User: The target is the Fe-S cluster assembly iron-binding protein IscA from Lentzea, possibly a single domain of it: MLDVSQRASQAINTIASAACRSEQGGLRISLTRKPAEGAGFALVVADEPVDGDQVVAGTAGSRVFLDHVAARCLSEQVLDVQGDDRGKFHFAVHRKS

The starting binder is this nanobody: QVQLQESGGGLEQPGGSLRLSCATSGVTGILLAVGWYRQAPGKQRELVATFTGGGRIKYADFVEGRFTISRDNAKNTVYLQMNGLRPEDTAVYYCHALLFDGASWEIRHYWGQGTQVTVSS

Backbone model:
């Protein structure tokens, strides 16, 4: 099961507060053709999980919804937030230690 | 391209008022925060007022009820109404936006050019 770091949980809650209409909202991880740091997946705001999604809880009520492919591919990963000194932050995944 | 353009700065007397405007354009992705920071000479840039997620508003303590942030979504414009101006409010005021792009997984800060506010003593 994907782990969600404290920094990622905070970012997810900020995003959900800005964009979701539901208290049950979160970020959904789904396949994309234009990968960045996310290994072929996009982060999409969702008010609720799609039927069959794996639901993962972070801290402070944050929620991540994973489609079937994402749930398998990311099961041994940590979703984190990394920053640089140019004011750019990004979500990233890395192996569980 | 995200662009932020401030206007409305100027010279004012203590106790006076100014209204700053920030026109936003080219916003793609999700707007997480939009608001105002300021930087006085020799000081670090500091929060003044911002809209955050869900339309909530945050003010710095030094605002003490004198400033009001507002927005007009039809015009894509954020305002800062500044009342009860003091000489210590003299600074460059910057519009700031925080955006999330889910395709690239990026969260980025954007800044305007700044508008000078000067309150004479």
């Amino acid at each position: 099961m994907l782990d969600v770091s404290q920094r990622a949980s905070q970012a997810i809650n900020t995003i959900a507060s800005a964009a979701c209409r539901s208290e049950q909202g979160g970020l959904r991880i789904s396949l994309t053709r234009k990968p960045a740091e996310g290994a072929g997946f996009a982060l999409v705001v969702a008010d609720e999980p799609v039927d069959g999604d794996q639901v993962v809880a972070g801290t402070a009520g944050s929620r991540v919804f994973l489609d079937h492919v994402a749930a398998r591919c990311l099961s041994e990963q940590v979703l984190d937030v990394q920053g640089d000194d140019r004011g750019k932050f990004h979500f990233a995944v890395h192996r569980k230690s | 391209q995200v662009q932020l353009q401030e206007s409305g700065g100027g010279l004012e007397q203590p106790g006076g008022s100014l209204r700053l405007s920030c026109a936003t354009s080219g916003v793609t992705g999700i707007l997480l925060a939009v608001g105002w920071y300021r930087q006085a000479p020799g000081k670090q840039r500091e929060l003044v007022a911002t809209f955050t997620g869900g339309g909530r508003i945050k003010y710095a303590d030094f605002v003490e009820g004198r400033f009001t942030i507002s927005r007009d979504n039809a015009k894509n414009t954020v305002y800062l109404q500044m009342n009860g101006l003091r000489p210590e409010d003299t600074a460059v005021y910057y519009c700031h936006a925080l955006l999330f792009d889910g395709a690239s997984w990026e969260i980025r800060h954007y800044w305007g050019q700044g508008t000078q506010v000067t309150v004479s003593s």

What is the site like?

Reply: It includes a helical stretch from Thr14 to Ala19, strands carrying Phe41, Leu43, Val45, Phe89 and Phe91, and nearby charged residues such as Arg21, Asp47 and Lys88. Both chains are numbered sequentially, so the nanobody follows no antibody numbering scheme. All structures and binding outcomes here are computed estimates, and none has been measured.

User: The starting design is the baseline. What does L32K do in CDR1?

Reply: Leu32 has no assignable contacts, because the baseline has no reliable pose on the target. With lysine there, predicted binding is weaker. The variant is just as hard to place, so no contact explains the drop.

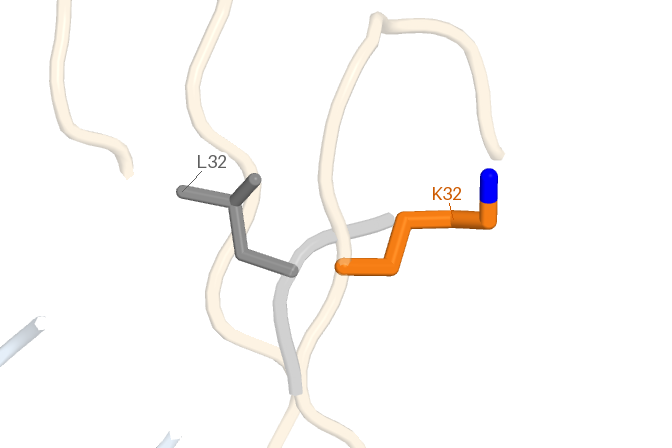
L32K, with the old binder overlaid on the new pose and no target residue near enough to draw; in close-ups, old side chains are gray, new ones orange and target residues blue. Here and below, any dashes link polar atoms that lie close in one sampled model; some don't hold up in repeat predictions, and the text doesn't count them.

User: What about G53L and R56S in CDR2, with S104W and I107W in CDR3?

Reply: These add considerable hydrophobic bulk and remove a positive charge, at positions with no known partners. The modelled interface deteriorates. The pose stays uncertain, and no single change can be blamed.

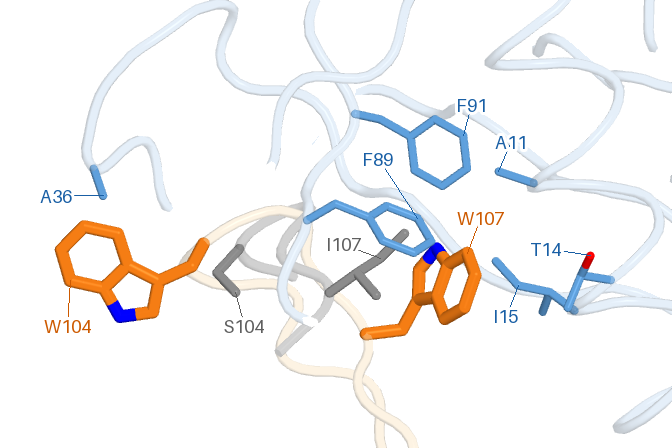
I107W and S104W, with target residues including Ile15, Phe89 and Phe91.

User: And G53N, R56T, F100I and W105F together?

Reply: CDR2 gains neutral polar groups and both CDR3 aromatics are replaced by smaller residues, again with no old contacts to go on. Predicted binding weakens, and no dependable pose emerges to show why.

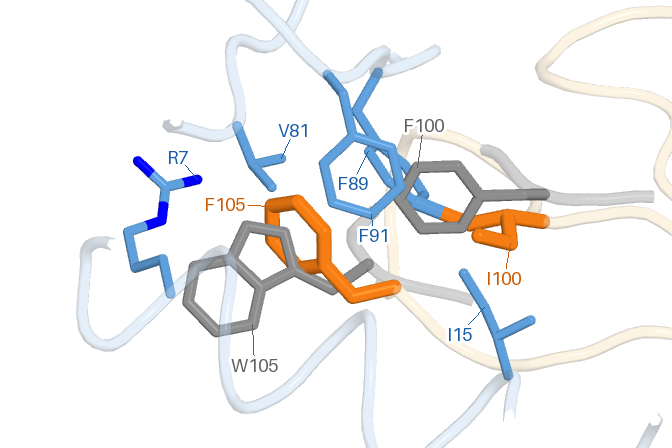
W105F and F100I, old binder overlaid on the new pose, with target Ile15, Phe89 and Phe91.

User: How do A103V, W105E and H109Y fare?

Reply: All lie in CDR3, whose partners are unresolved, and the most drastic swaps a large aromatic for an acid. The result is weaker predicted binding, with the nanobody's position still unclear.

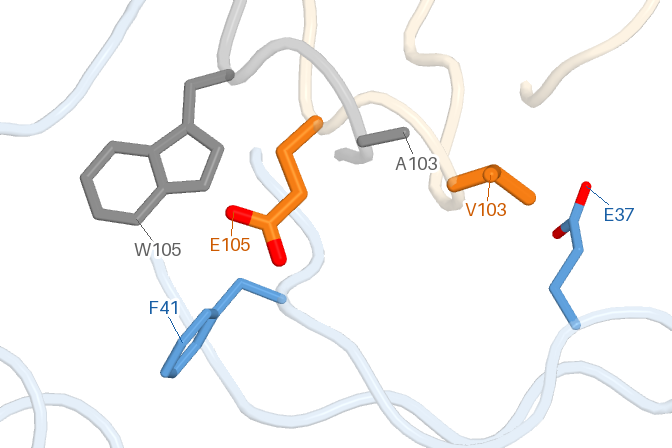
W105E and A103V, old binder overlaid on the new pose, with target Glu37 and Phe41.

User: What if W105F is the only change?

Reply: Trp105, which has no established contact, gives way to a smaller ring. The modelled interface deteriorates, and this time the change is isolated. Tryptophan's broader surface or its ring NH may matter, though without a trustworthy pose that is only an inference.

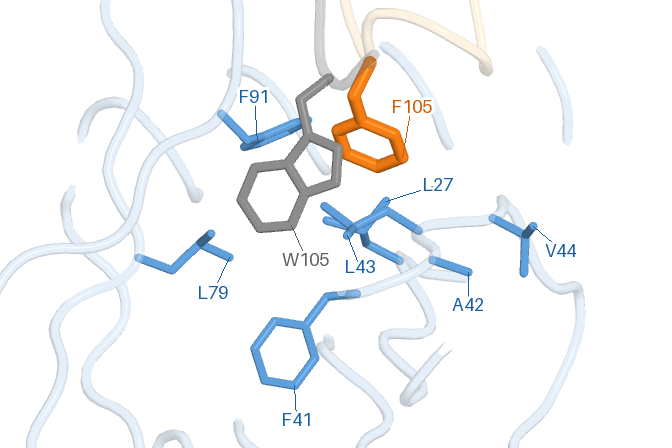
W105F, with target residues including Phe41, Leu43 and Phe91.

User: How about L32I, G53V and I107V?

Reply: This puts a beta-branched hydrophobic residue in each CDR, at positions whose contacts are unknown. Binding is predicted to be weaker. No convincing pose appears, so the cause stays open.

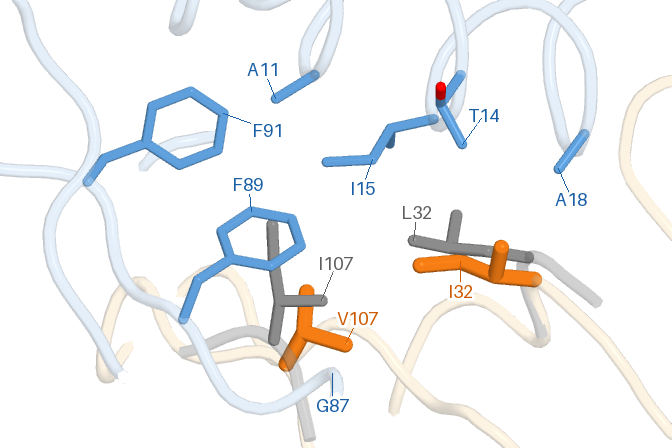
I107V and L32I, with target residues including Ile15, Ala18 and Phe89.

User: And L32I alone?

Reply: Leu32, still without a known partner, becomes its isomer. Predicted binding is essentially unchanged and the pose remains unsettled. That suggests the previous loss involves G53V, I107V or the combination. The starting design stays the baseline.

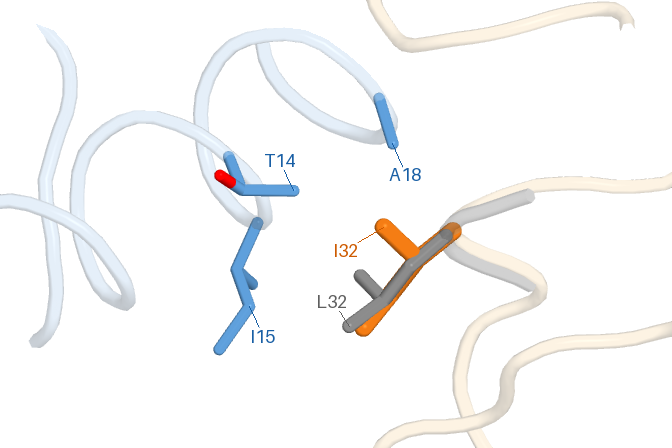
L32I, with target Thr14, Ile15 and Ala18.

User: What happens with G53P, F100V and R108A?

Reply: Proline stiffens CDR2, while CDR3 loses a ring and a positive charge. None of the old residues has a defined contact. The modelled interface deteriorates, and there is no firm pose to explain it.

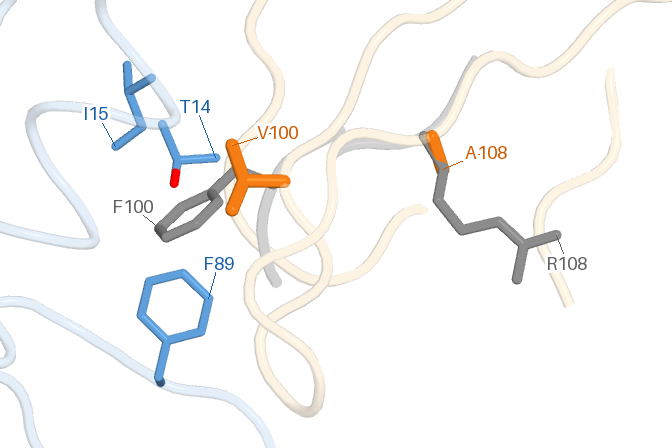
F100V and R108A, old binder overlaid on the new pose, with target Thr14, Ile15 and Phe89.

User: What about L32K, I107V and R108E?

Reply: These add a positive charge to CDR1, trim one CDR3 side chain and reverse the charge of its neighbour, all without known prior contacts. Predicted binding is far stronger, and a credible pose appears.

Binder Val107 rests against target Ile15, Phe89 and Phe91, and its backbone hydrogen-bonds to that of Phe89. Binder Glu108 lies against target Lys88, while Lys32 only grazes target Ala19. An acid plausibly suits Lys88 better than arginine does, but no variant isolates R108E, and the other changes have each appeared in weaker designs. All three enter the baseline.

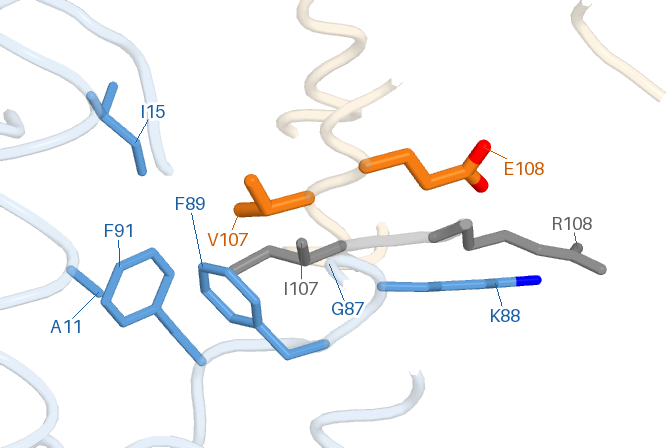
I107V and R108E, with target Ile15, Lys88, Phe89 and Phe91.

User: What does I57T do in CDR2?

Reply: Ile57 makes no consistent contact with the target. With threonine, the modelled interface improves. Thr57 just brushes target Arg21, and binder Leu98 now sits against target Ile15. A small polar residue may suit this edge of the interface, although so light a contact hardly explains the gain. Thr57 is kept.

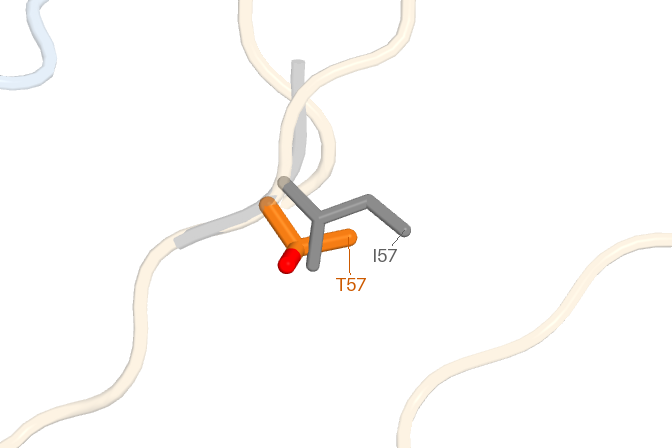
I57T, with no target residue close enough to draw.

User: And A33I, T57I, D101N and V107I together?

Reply: Binder Ala33 nestles against target Ala18 and Ala19, Thr57 skims Arg21, and Asp101 has no lasting partner. Val107 holds its hydrophobic and backbone contacts around Phe89. The modelled interface deteriorates sharply, and the reliable pose is lost. Isoleucine at 33 may crowd the helix, but the variant also undoes the helpful I57T, so the blame cannot be assigned. The baseline stands.

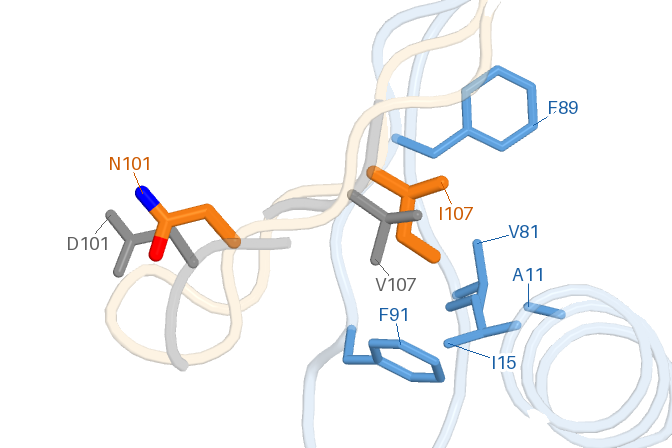
V107I and D101N, with target residues including Ile15, Phe89 and Phe91.

User: What about G29S in CDR1?

Reply: Gly29 has no regular contact with the target. Predicted binding becomes much stronger. Ser29 makes no steady contact either, but elsewhere binder Lys58 hydrogen-bonds to the backbone of target Ala16, Phe100 meets target Phe91, and His109 meets target Arg86. The effect looks indirect, perhaps because serine restricts a flexible loop and helps the nanobody settle. This variant becomes the baseline.

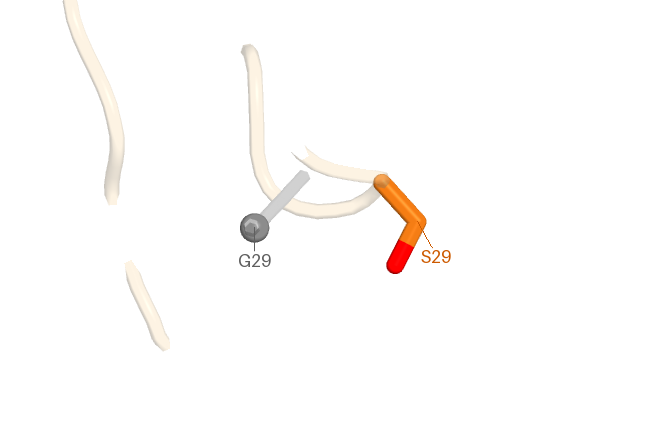
G29S, old binder overlaid on the new pose, with no target residue in drawing range.

User: How does G53I fare on that baseline?

Reply: Gly53, in CDR2, has no stable partner on the target. With isoleucine, predicted binding is much weaker. Yet Ile53 lies against target Val45, Ala46 and Asp47 and forms a backbone hydrogen bond with Ala19. Binder Thr52 also gains target Cys20 and Arg21, and Glu106 gains target Lys88, which Tyr110 loses. These contacts do not explain the decline, and they show that touching more of the target need not help. Gly53 stays.

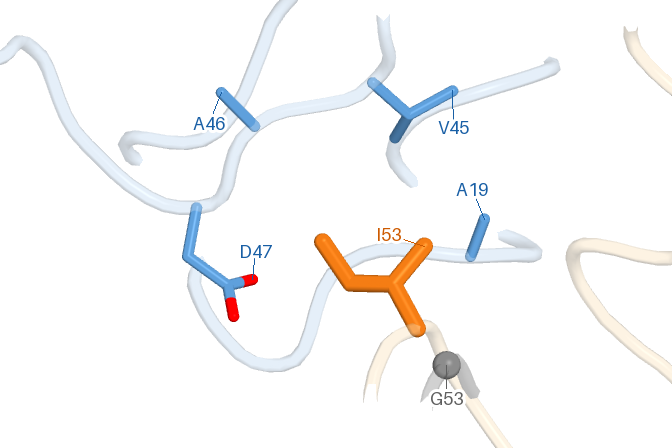
G53I, with target Ala19, Val45, Ala46 and Asp47.

User: What if G53I comes with I30S, V34I and G54R?

Reply: None of the old residues, in either CDR1 or CDR2, touches the target consistently. Here the modelled interface improves.

Ile53 takes a similar position, now also resting on target Ala19, and Arg54 forms a salt bridge with target Asp47. Ser30 and Ile34 make no steady contact. Binder Thr50, Thr52 and Thr57 gain contacts with target Ala18, Cys20 and Arg21 respectively, while the Lys58 bond to Ala16 and the Tyr110 contact with Lys88 disappear.

Since G53I alone hurts, its companions make the difference. Arg54 may compensate for placing a hydrophobic group beside an acid, but the CDR1 changes could also contribute. All four are carried forward.

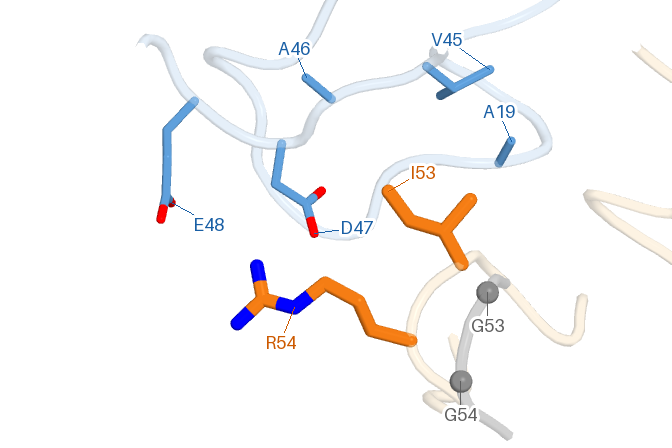
G53I and G54R, with target Ala19, Val45, Ala46, Asp47 and Glu48.

User: What do K58R, G102A and E106D do?

Reply: Binder Lys58 hydrogen-bonds to the backbone of target Ser17 and Cys20, Gly102 pairs with the backbone of Leu43, and Glu106 forms a salt bridge with Lys88. Predicted binding stays about the same.

Arg58 keeps the lysine's bonds and also reaches target Ala16, Arg21 and Ser22, and Ala102 preserves the backbone pairing. The shorter Asp106 loses Lys88 and only grazes Phe89 and His90. Binder Lys32 and Tyr110 gain contacts, but the Glu108 salt bridge and the Thr57 hydrogen bond go. Gains and losses may cancel, and the baseline is retained.

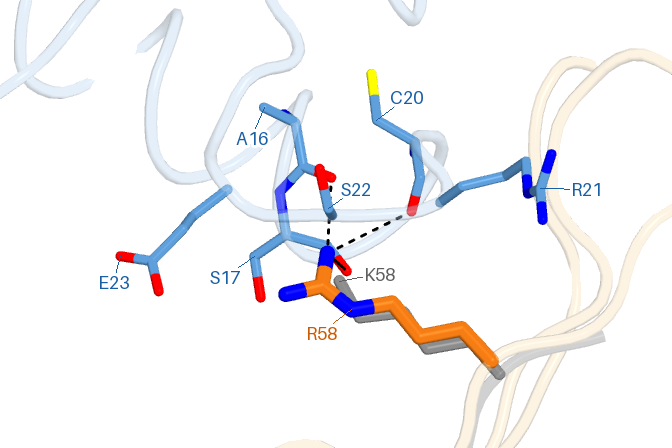
K58R, with target Ala16, Ser17, Cys20, Arg21 and Ser22.

User: And I53G, T57I and V107I?

Reply: Binder Ile53 contacts target Ala19 and Val45 through Asp47, Thr57 hydrogen-bonds to Arg21 through its backbone, and Val107 lies on Ile15, Phe89 and Phe91. Restoring the starting residues makes the modelled interface deteriorate greatly.

Ile107 keeps valine's contacts, but Gly53 has only a backbone bond to target Ala18, and Ile57 has no steady partner. Binder Ala33 loses target Ala19 and Thr50 loses Ala18, despite new contacts from Thr52 and His109. The damage probably centres on CDR2, though the changes are not separated. None is kept.

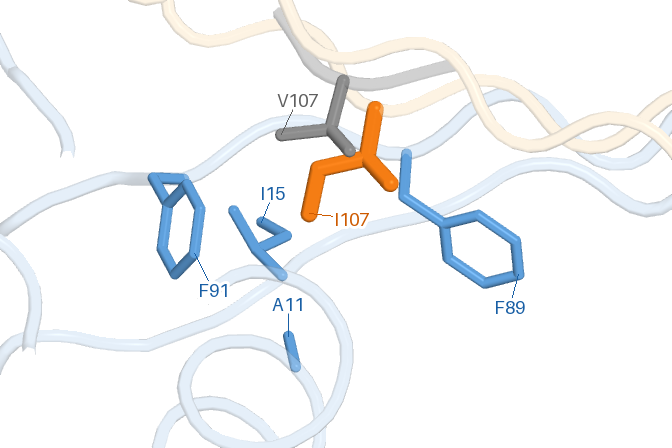
V107I, with target Ala11, Ile15, Phe89 and Phe91.

User: Which design is best overall?

Reply: It is the one carrying G29S, I30S, L32K, V34I, G53I, G54R, I57T, I107V and R108E. It has a confidently modelled interface and far stronger predicted binding than the start.

Its sequence is: QVQLQESGGGLEQPGGSLRLSCATSGVTSSLKAIGWYRQAPGKQRELVATFTIRGRTKYADFVEGRFTISRDNAKNTVYLQMNGLRPEDTAVYYCHALLFDGASWEVEHYWGQGTQVTVSS

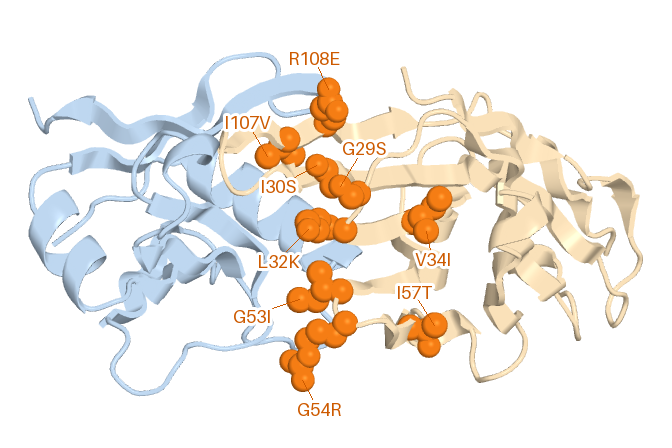
The final complex, with the target pale blue, the binder pale orange and side chains that differ from the start as orange spheres.

User: So what does this target want from a binder?

Reply: The predictions favor a CDR3 that covers the target's hydrophobic face. Binder Phe100 spans target Ile15, Leu27, Leu43, Val45 and Phe91, Trp105 lies across Phe41, Leu43 and Phe91 through Val93, and Leu98 and Val107 add aliphatic packing on Ile15. The backbones of binder Gly102, Trp105, Val107 and His109 pair with target Leu43, Phe91, Phe89 and Gly87.

Around that core, they favor complementary charges, with binder Glu106 and Glu108 at target Lys88 and binder Arg54 at target Asp47. Near the target helix and the loop after it, the best design uses a small Ala33, threonines at 50, 52 and 57, and a hydrogen-bond donor at 58. Serine at 29 helps, apparently indirectly.

They argue against shrinking Trp105, restoring isoleucine at 57, or introducing Ile53 without its accompanying changes. Extra bulk at 33 is also suspect, though it is never tested alone.